# Editing an antibody Fv against a DUF2750 domain-containing protein

The target is a DUF2750 domain-containing protein from Pseudomonadota, possibly a single domain of it: MTSQSALSDNEEQNYELFLQQVQASGQVWGLHGKEGWALCESIEFEDTEVFPFWSQEDFAAAMCTEEWSIYEPKAISLEDFLTEWLPGIHEDDALVGPNWDTELTGLEIEPADLAKALAPDA

The starting Fv, with heavy (H:) and light (L:) chains each numbered sequentially: VH: QVQLVESGGGLVQPGRSLRLSCAASGFTFDKYSMHWVRQVPGKGLEWVSGINSLTLSTVYADFVKGRFTIARDNAKNSLFLQMNSLRAEDTALYYCAKEVYDLVRNRPEMDVWGQGTTVTVSS VL: AIQMTQSPSSLSASVGDRVTITCRTSQTDGYSLNWYQQKPGKAPKLLIYDASNLQSGVPSRFSGSGYGTDFTLTISSLQPEDFATYFCQQLYGLIAAFGQGTKVEIK

Structure prediction before any mutation:
């Protein structure tokens, strides 16, 4: 079964897709459960958390297996993402993982850089 | 240790302008969204304006739109409020306040406030 | 615009009394409901964030509850230092509003 989502094994393409789809839809998808939101340790930086997000619900839903089966996709408006989430992640010296695949592979982006990319007029 | 100090208040005539400053210390200023809140002595608190830490987007209460401008200079750890076309009802004590965002609850609060600077608009 | 209504606007109480202040808001989801204490001549001080969480250093006699549009601040046993004005606040997306305040006075 092939997902129409078109997430690939190319991290740069998946990030570009995230930007495009989030700007078009006005929303971002995280994974939420009883214990809070899903996050990972950074592969690139010690003692650094990464908050993963997806540009489509089905991309996020594909992640809800095995140890992440306790999570569900939950939408965040782009306005809330820019005004509350990215500043909060920045406050914690954490990073964002946009459109990671089911192997948890993807880029780790600074909240400030992502904010600029999503809101170029700001 | 965390401190906000407002300045720039004073007595001005209606229709004139005034610029308030807020000097921040004891924390990494550019990480936090900031606000101006005012209070008429003996009365309640009235939110005036806010500015985002990352996007630098600004929002204003309806009663100040088009007259007041919030700005920040992260290099100088400073917040500003440019107040134009002042009116008698703008007379108040003006506070700056630091916002923090709790990622666990996805809810912000104003955890640190300055002591305020007084603006009096009178003929 | 967020509309917030606090009750009562003032109350008189004795040391040791249980005090309850309510806040009703027009905005429900996404907005943090916070409580602040302000003593005469001082800046407001955060007591409770997100309806029920005590700020660091706030005594356990303070508690908050509520959801949706109706929220409550409770002081379980009033102390001399608790005579102050209390404000509820909602804050989200850089937009804020305050209740009109509740003055707690010594009886």
């Amino acid at each position: 079964m092939t997902s129409q989502s078109a997430l690939s094994d190319n991290e740069e393409q998946n990030y570009e897709l995230f930007l495009q789809q989030v700007q078009a839809s006005g929303q971002v998808w995280g994974l939420h459960g009883k214990e809070g939101w899903a996050l990972c340790e950074s592969i690139e930086f010690e003692d650094t958390e990464v908050f993963p997000f997806w540009s489509q619900e089905d991309f996020a839903a594909a992640m809800c297996t095995e140890e992440w089966s306790i999570y569900e996709p939950k939408a965040i408006s782009l306005e809330d993402f820019l005004t509350e989430w990215l500043p909060g992640i920045h406050e914690d010296d954490a990073l964002v993982g946009p459109n990671w695949d089911t192997e948890l592979t993807g880029l780790e982006i600074e909240p400030a850089d992502l904010a600029k990319a999503l809101a170029p007029d700001a | 240790q965390v401190q906000l100090v407002e300045s720039g208040g004073g007595l001005v005539q209606p229709g004139r302008s005034l610029r308030l400053s807020c000097a921040a210390s004891g924390f990494t200023f550019d990480k936090y969204s900031m606000h101006w809140v005012r209070q008429v002595p003996g009365k309640g608190l009235e939110w005036v304006s806010g500015i985002n830490s990352l996007t630098l987007s600004t929002v204003y209460a309806d009663f100040v739109k088009g007259r007041f401008t919030i700005a920040r200079d992260n290099a100088k750890n400073s917040l500003f409020l440019q107040m134009n076309s002042l009116r008698a009802e703008d007379t108040a004590l003006y506070y700056c306040a630091k916002e923090v965002y709790d990622l666990v609850r996805n809810r912000p609060e104003m955890d640190v406030w300055g002591q305020g600077t007084t603006v009096t608009v009178s003929s | 615009a967020i509309q917030m209504t606090q009750s009562p606007s003032s109350l008189s109480a004795s040391v040791g009394d249980r005090v309850t202040i309510t806040c009703r808001t027009s905005q429900t989801d996404g907005y943090s409901l916070n409580w602040y204490q302000q003593k005469p001549g001082k800046a407001p001080k955060l007591l409770i964030y997100d309806a029920s969480n005590l700020q660091s250093g706030v005594p356990s006699r303070f508690s908050g509850s509520g959801y949706g549009t109706d929220f409550t601040l409770t002081i379980s046993s009033l102390q001399p230092e608790d005579f102050a004005t209390y404000f509820c606040q909602q804050l989200y997306g850089l937009i804020a509003a305050f209740g009109q305040g509740t003055k707690v006075e010594i009886k």

All structures and binding changes here come from computation, and none was observed in an experiment.

## 1. H:p.Lys31Tyr/H:p.Leu54His

In CDR-H1, H:Lys31 lies against target His90 and Glu91 and forms a salt bridge with Asp93. In CDR-H2, H:Leu54 covers a largely nonpolar patch made by target Leu86, Pro87, His90, Pro111 and Ala112.

The candidate comes out behind the starting design in the prediction, and both edits are dropped. Its placement on the target is too uncertain to assign new contacts. Tyrosine cannot keep the salt bridge and histidine is more polar than leucine, so either could be responsible.

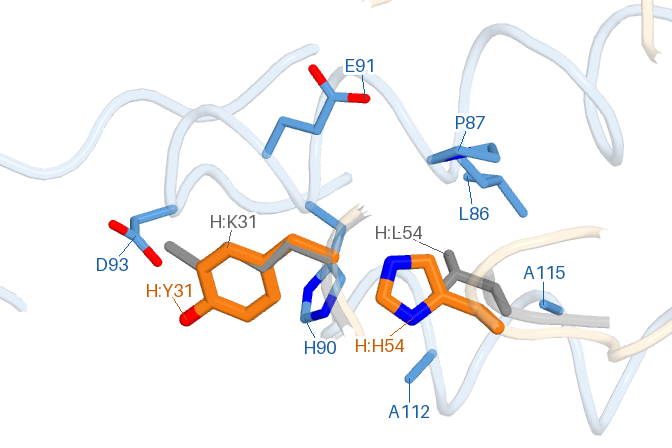
H:p.Leu54His/H:p.Lys31Tyr laid onto the earlier pose near target Leu86, Pro87, His90 and Asp93, with old side chains gray, new ones orange and target residues blue. Each close-up shows one of several predicted models, with close polar atoms joined by dashes; the text goes by what most predictions agree on, which may be fewer bonds.

## 2. H:p.Thr55Asp/H:p.Tyr101Gln/L:p.Tyr92Gln

H:Thr55 grazes target Leu82, Ala115 and Ala122. In CDR-H3, H:Tyr101 rests on target Glu84 and Gly88, and its backbone hydrogen-bonds to Glu91. In CDR-L3, L:Tyr92 touches target Asp80 and Glu84 and hydrogen-bonds to Asp80.

Predicted affinity is lower, so the starting design remains the running best. No reliable pose emerges. Losing two rings probably reduces packing, and the added aspartate may suit an acidic target poorly, but these effects cannot be separated.

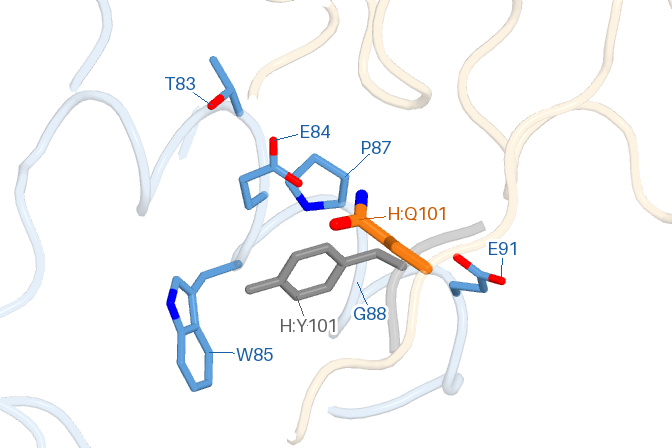
H:p.Tyr101Gln beside target Glu84, Trp85, Gly88 and Glu91.

## 3. H:p.Tyr32Arg/L:p.Gly93Pro

H:Tyr32 leans on target Glu91, while L:Gly93 hydrogen-bonds through its backbone to target Glu84.

The pair is computed to be unfavorable and is set aside, with the binding geometry unresolved. Proline has no backbone NH to donate and restricts the loop, which could break the bond to Glu84. Arginine might seem a natural partner for Glu91, but it gives up the tyrosine ring, and its own effect is unknown.

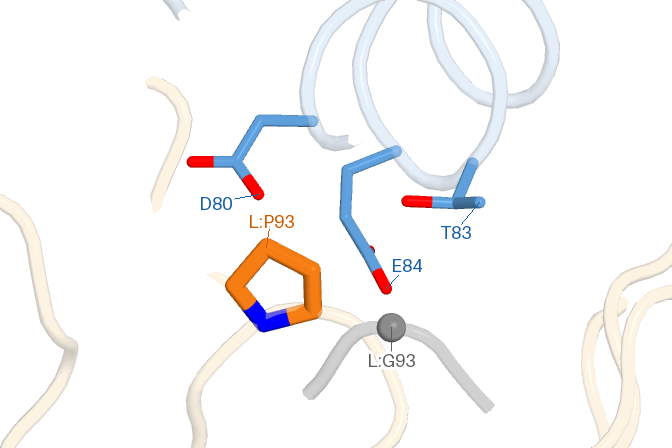
L:p.Gly93Pro near target Asp80, Thr83 and Glu84.

## 4. H:p.Asn52Tyr/L:p.Gly93Thr

H:Asn52, in CDR-H2, hydrogen-bonds to the backbone of target Thr83. L:Gly93 again starts with only its backbone bond to target Glu84.

This candidate ranks lower, and neither edit is kept. It has no dependable pose. Tyrosine may be too long to replace a short amide so near the target backbone, and threonine's branched side chain may fit the light-chain loop poorly.

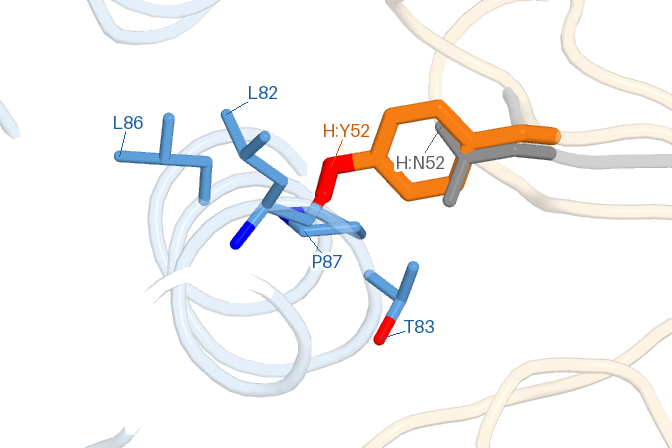
H:p.Asn52Tyr near target Leu82, Thr83, Leu86 and Pro87.

## 5. H:p.Tyr101Phe/L:p.Gly93Arg

H:Tyr101 has its ring against target Glu84 and Gly88 and its backbone bonded to Glu91. L:Gly93 bonds to target Glu84 but has no side chain to reach further.

The candidate comes out ahead in the prediction and becomes the running best, carrying both edits forward. H:Phe101 keeps the tyrosine's contacts, suggesting that the hydroxyl is dispensable. L:Arg93 retains the backbone bond, adds salt bridges to target Glu79 and Asp80, and hydrogen-bonds to Ser77. These additions are a plausible source of the gain, although the two edits arrive together.

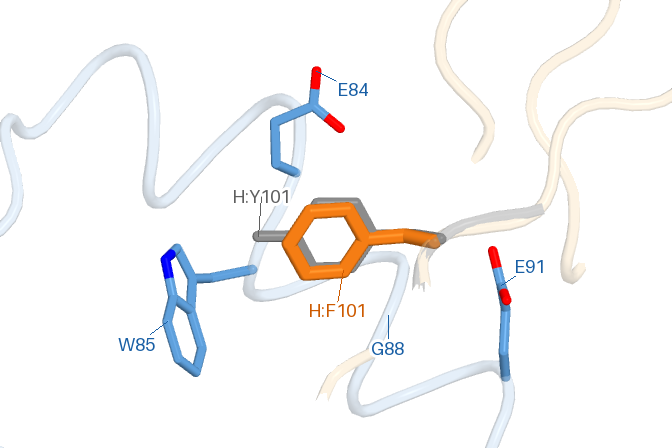
H:p.Tyr101Phe with target Glu84, Trp85, Gly88 and Glu91.

## 6. L:p.Arg93Lys

This edit keeps the positive charge but changes the group that carries it. L:Arg93 engages target Ser77, Glu79 and Asp80 with its side chain, and Glu84 with its backbone.

Predicted affinity is far lower, and arginine stays. The lysine variant cannot be placed with confidence. Charge alone appears insufficient: arginine's longer reach and broad guanidinium group probably let it hold several partners in a way that lysine's single amine cannot.

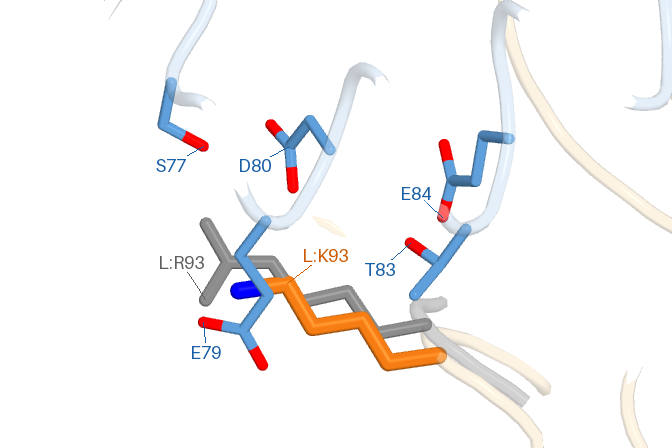
L:p.Arg93Lys among target Ser77, Glu79, Asp80 and Glu84.

## 7. H:p.Ser53Asp/H:p.Leu54Phe/H:p.Phe101His

H:Ser53 only brushes target Pro87. H:Leu54 fills its nonpolar patch, now including target Ala115, and H:Phe101 lies on target Glu84 and Gly88.

By the score, this candidate is far inferior to the running best, and it is discarded. Its contacts are uncertain. Aspartate brings negative charge toward an acidic protein, phenylalanine may crowd the leucine's site, and histidine offers a smaller, more polar ring. Any of these could contribute.

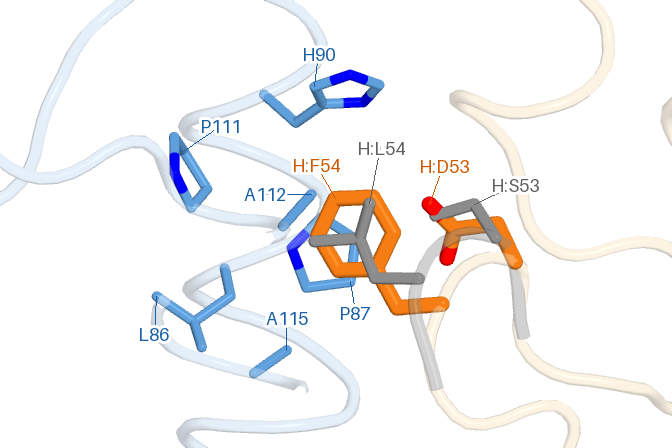
H:p.Leu54Phe/H:p.Ser53Asp near target Leu86, Pro87, His90, Pro111 and Ala115.

## 8. H:p.Leu54Glu/H:p.Phe101Lys

Two hydrophobic residues become charged. H:Leu54 contacts target Leu86, Pro87, His90, Pro111, Ala112 and Ala115, while H:Phe101 sits over target Glu84 and Gly88.

The candidate ranks far lower, leaving the running best unchanged, and the model settles on no clear pose. Burying glutamate in a nonpolar patch would be costly. Lysine has acidic neighbors here, but may not replace the packing of a flat ring.

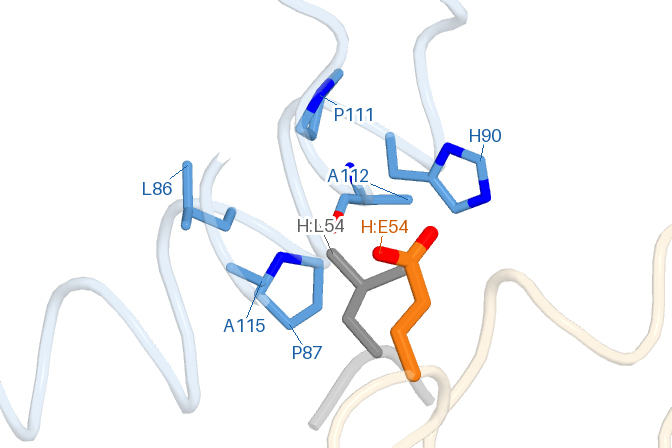
H:p.Leu54Glu laid onto the earlier pose, with target Leu86, Pro87, His90, Pro111 and Ala112.

## 9. H:p.Asp30Ala/H:p.Ser53Asp/H:p.Phe101Leu

H:Asp30 and H:Ser53 make only glancing contact with target His90 and Pro87, respectively. H:Phe101 covers target Glu84 and Gly88.

Together the edits are computed to be strongly unfavorable, and none is retained. The pose is again doubtful. Leucine is hydrophobic but may cover the helix at Gly88 less well than a flat ring. However, H:p.Ser53Asp also appears in candidate 7 and could account for both losses.

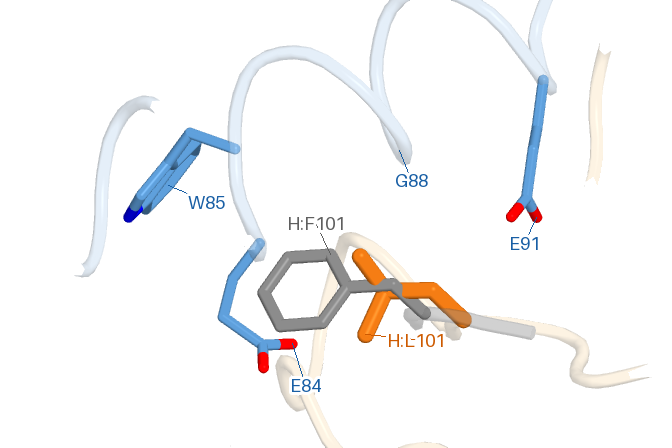
H:p.Phe101Leu beside target Glu84, Trp85, Gly88 and Glu91.

## 10. L:p.Tyr92Arg

In the running best, L:Tyr92 rests against target Asp80 and hydrogen-bonds to it.

Predicted affinity is far higher, and this candidate becomes the running best. L:Arg92 forms a salt bridge with Asp80, so two neighboring arginines now face the acidic start of the helix. This charge match probably drives the gain.

The heavy chain also adjusts. H:Asn52 switches its hydrogen bond from the backbone of target Thr83 to that of Leu82. H:Leu103 loses contact with target Trp85 but bonds through its backbone to Trp37. H:Pro108 meets target Glu84, and a close approach between that glutamate and the like-charged H:Glu99 disappears, which may help too.

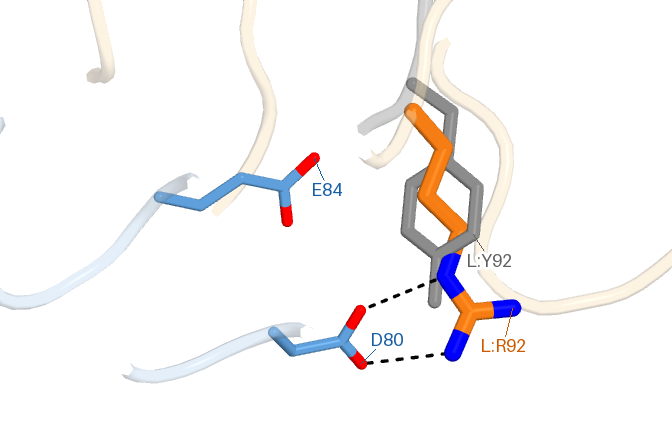
L:p.Tyr92Arg with target Asp80 and Glu84.

## 11. H:p.Tyr32Trp

This edit enlarges the ring of H:Tyr32, which lies against target Glu91.

The candidate falls far behind in the prediction, so tyrosine stays. H:Trp32 still touches Glu91 and finds no new partner. Elsewhere, H:Leu103 regains target Trp85 but loses its bond to Trp37. The larger ring may disturb neighboring CDR-H3, though these contacts do not explain so large a drop.

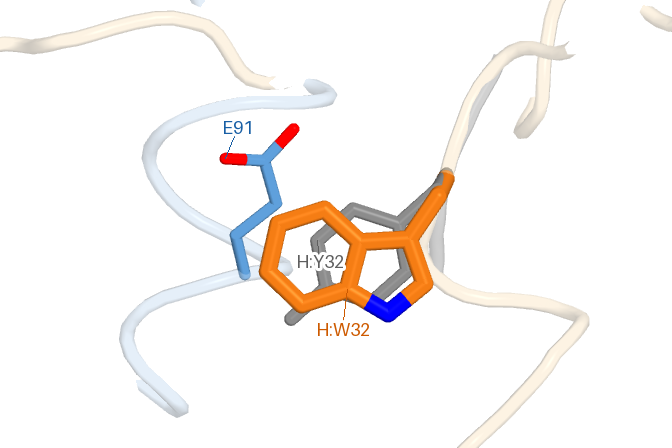
H:p.Tyr32Trp against target Glu91.

## 12. H:p.Leu103Met

In CDR-H3, H:Leu103 nestles among target Phe51, Gly88 and Ile89, with its backbone hydrogen-bonded to Trp37.

The candidate ranks about level with the running best and is not adopted. H:Met103 keeps Phe51 and Ile89 and reaches Trp85, but gives up Gly88 and the bond to Trp37. This looks like an even trade in a hydrophobic pocket that accepts either side chain.

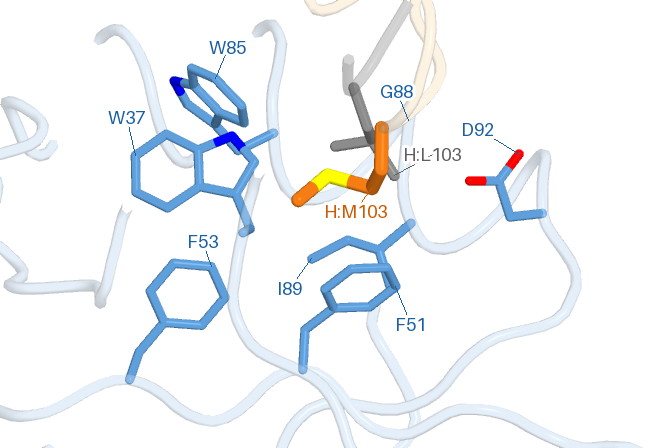
H:p.Leu103Met among target Trp37, Phe51, Trp85, Gly88 and Ile89.

## 13. H:p.Asn52Tyr

An edit from candidate 4 returns on its own. H:Asn52 now hydrogen-bonds to the backbone of target Leu82.

The score puts this candidate far below the running best, and asparagine stays. H:Tyr52 leans on target Thr83 without the hydrogen bond. Although H:Leu103 picks up target Trp85, it loses its bond to Trp37, while H:Phe101 leaves Trp85 and H:Pro108 leaves Glu84. The bulky ring probably shifts the Fv on the helix, which would also fit the earlier result.

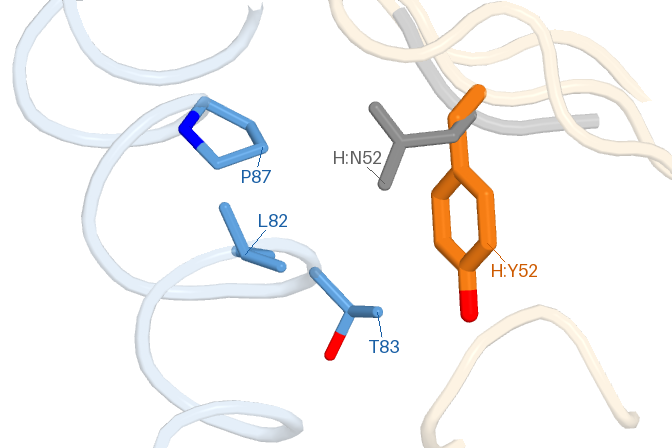
H:p.Asn52Tyr beside target Leu82, Thr83 and Pro87.

## 14. H:p.Ser33Asn/H:p.Leu103Met/H:p.Asn106Thr

H:Ser33, in CDR-H1, has no consistent target contact. H:Leu103 touches target Phe51, Gly88 and Ile89 and bonds to Trp37. H:Asn106 lies against target Trp37 and Trp85 and also hydrogen-bonds to Trp37.

This candidate ranks higher and takes over as the running best with all three edits. H:Asn33 hydrogen-bonds to the backbone of target Thr83 and touches Pro87. H:Met103 contacts Phe51, Trp85, Gly88 and Ile89, and H:Thr106 stays against both tryptophans, though both bonds to Trp37 are gone. H:Thr55 trades target Leu82 for Ala119, and L:Leu94 meets target Thr83.

Methionine alone made little difference, so the gain probably involves the other edits or the combination. The new backbone bond is a plausible contributor, but is not tested separately.

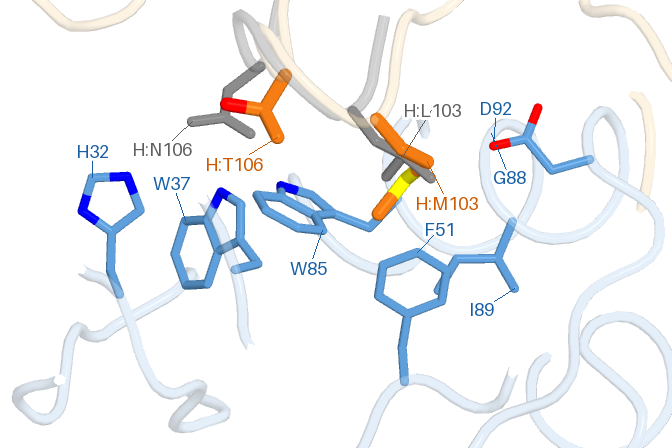
H:p.Leu103Met/H:p.Asn106Thr near target Trp37, Phe51, Trp85, Gly88 and Ile89.

## The final design

Candidate 14 is the best overall, with a confidently modelled interface and predicted affinity far higher than the starting design's. It carries H:p.Ser33Asn/H:p.Tyr101Phe/H:p.Leu103Met/H:p.Asn106Thr/L:p.Tyr92Arg/L:p.Gly93Arg.

Its sequence is: VH: QVQLVESGGGLVQPGRSLRLSCAASGFTFDKYNMHWVRQVPGKGLEWVSGINSLTLSTVYADFVKGRFTIARDNAKNSLFLQMNSLRAEDTALYYCAKEVFDMVRTRPEMDVWGQGTTVTVSS VL: AIQMTQSPSSLSASVGDRVTITCRTSQTDGYSLNWYQQKPGKAPKLLIYDASNLQSGVPSRFSGSGYGTDFTLTISSLQPEDFATYFCQQLRRLIAAFGQGTKVEIK

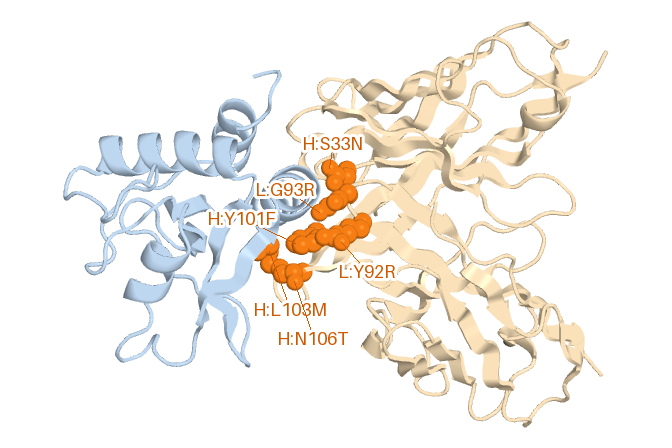
The whole final complex, with the target pale blue, the binder pale orange and side chains that differ from the start as orange spheres.

## What this target wants from a binder

The predictions favor a binder that follows the target's helical stretch from Glu79 to Asp92. The clearest preference is for arginines at L:92 and L:93, facing target Asp80 and Glu79. Single edits support both.

Along the helix, the favored design uses short amides at H:33 and H:52 to bond to the backbone of target Thr83 and Leu82. It keeps a flat ring at H:101 over Gly88, and leucine at H:54 on the patch around Leu86, Pro87 and Pro111. The pocket by target Phe51 and Ile89 takes leucine or methionine at H:103, with H:Thr106 against Trp37 and Trp85. At the far end, H:Tyr32 rests on target Glu91 and H:Lys31 pairs with Asp93.

The predictions argue most directly against lysine at L:93, tryptophan at H:32 and tyrosine at H:52. They also disfavor added acidic residues in CDR-H2, replacement of H:Leu54, and residues other than phenylalanine or tyrosine at H:101, but that evidence comes only from combined edits and is less certain.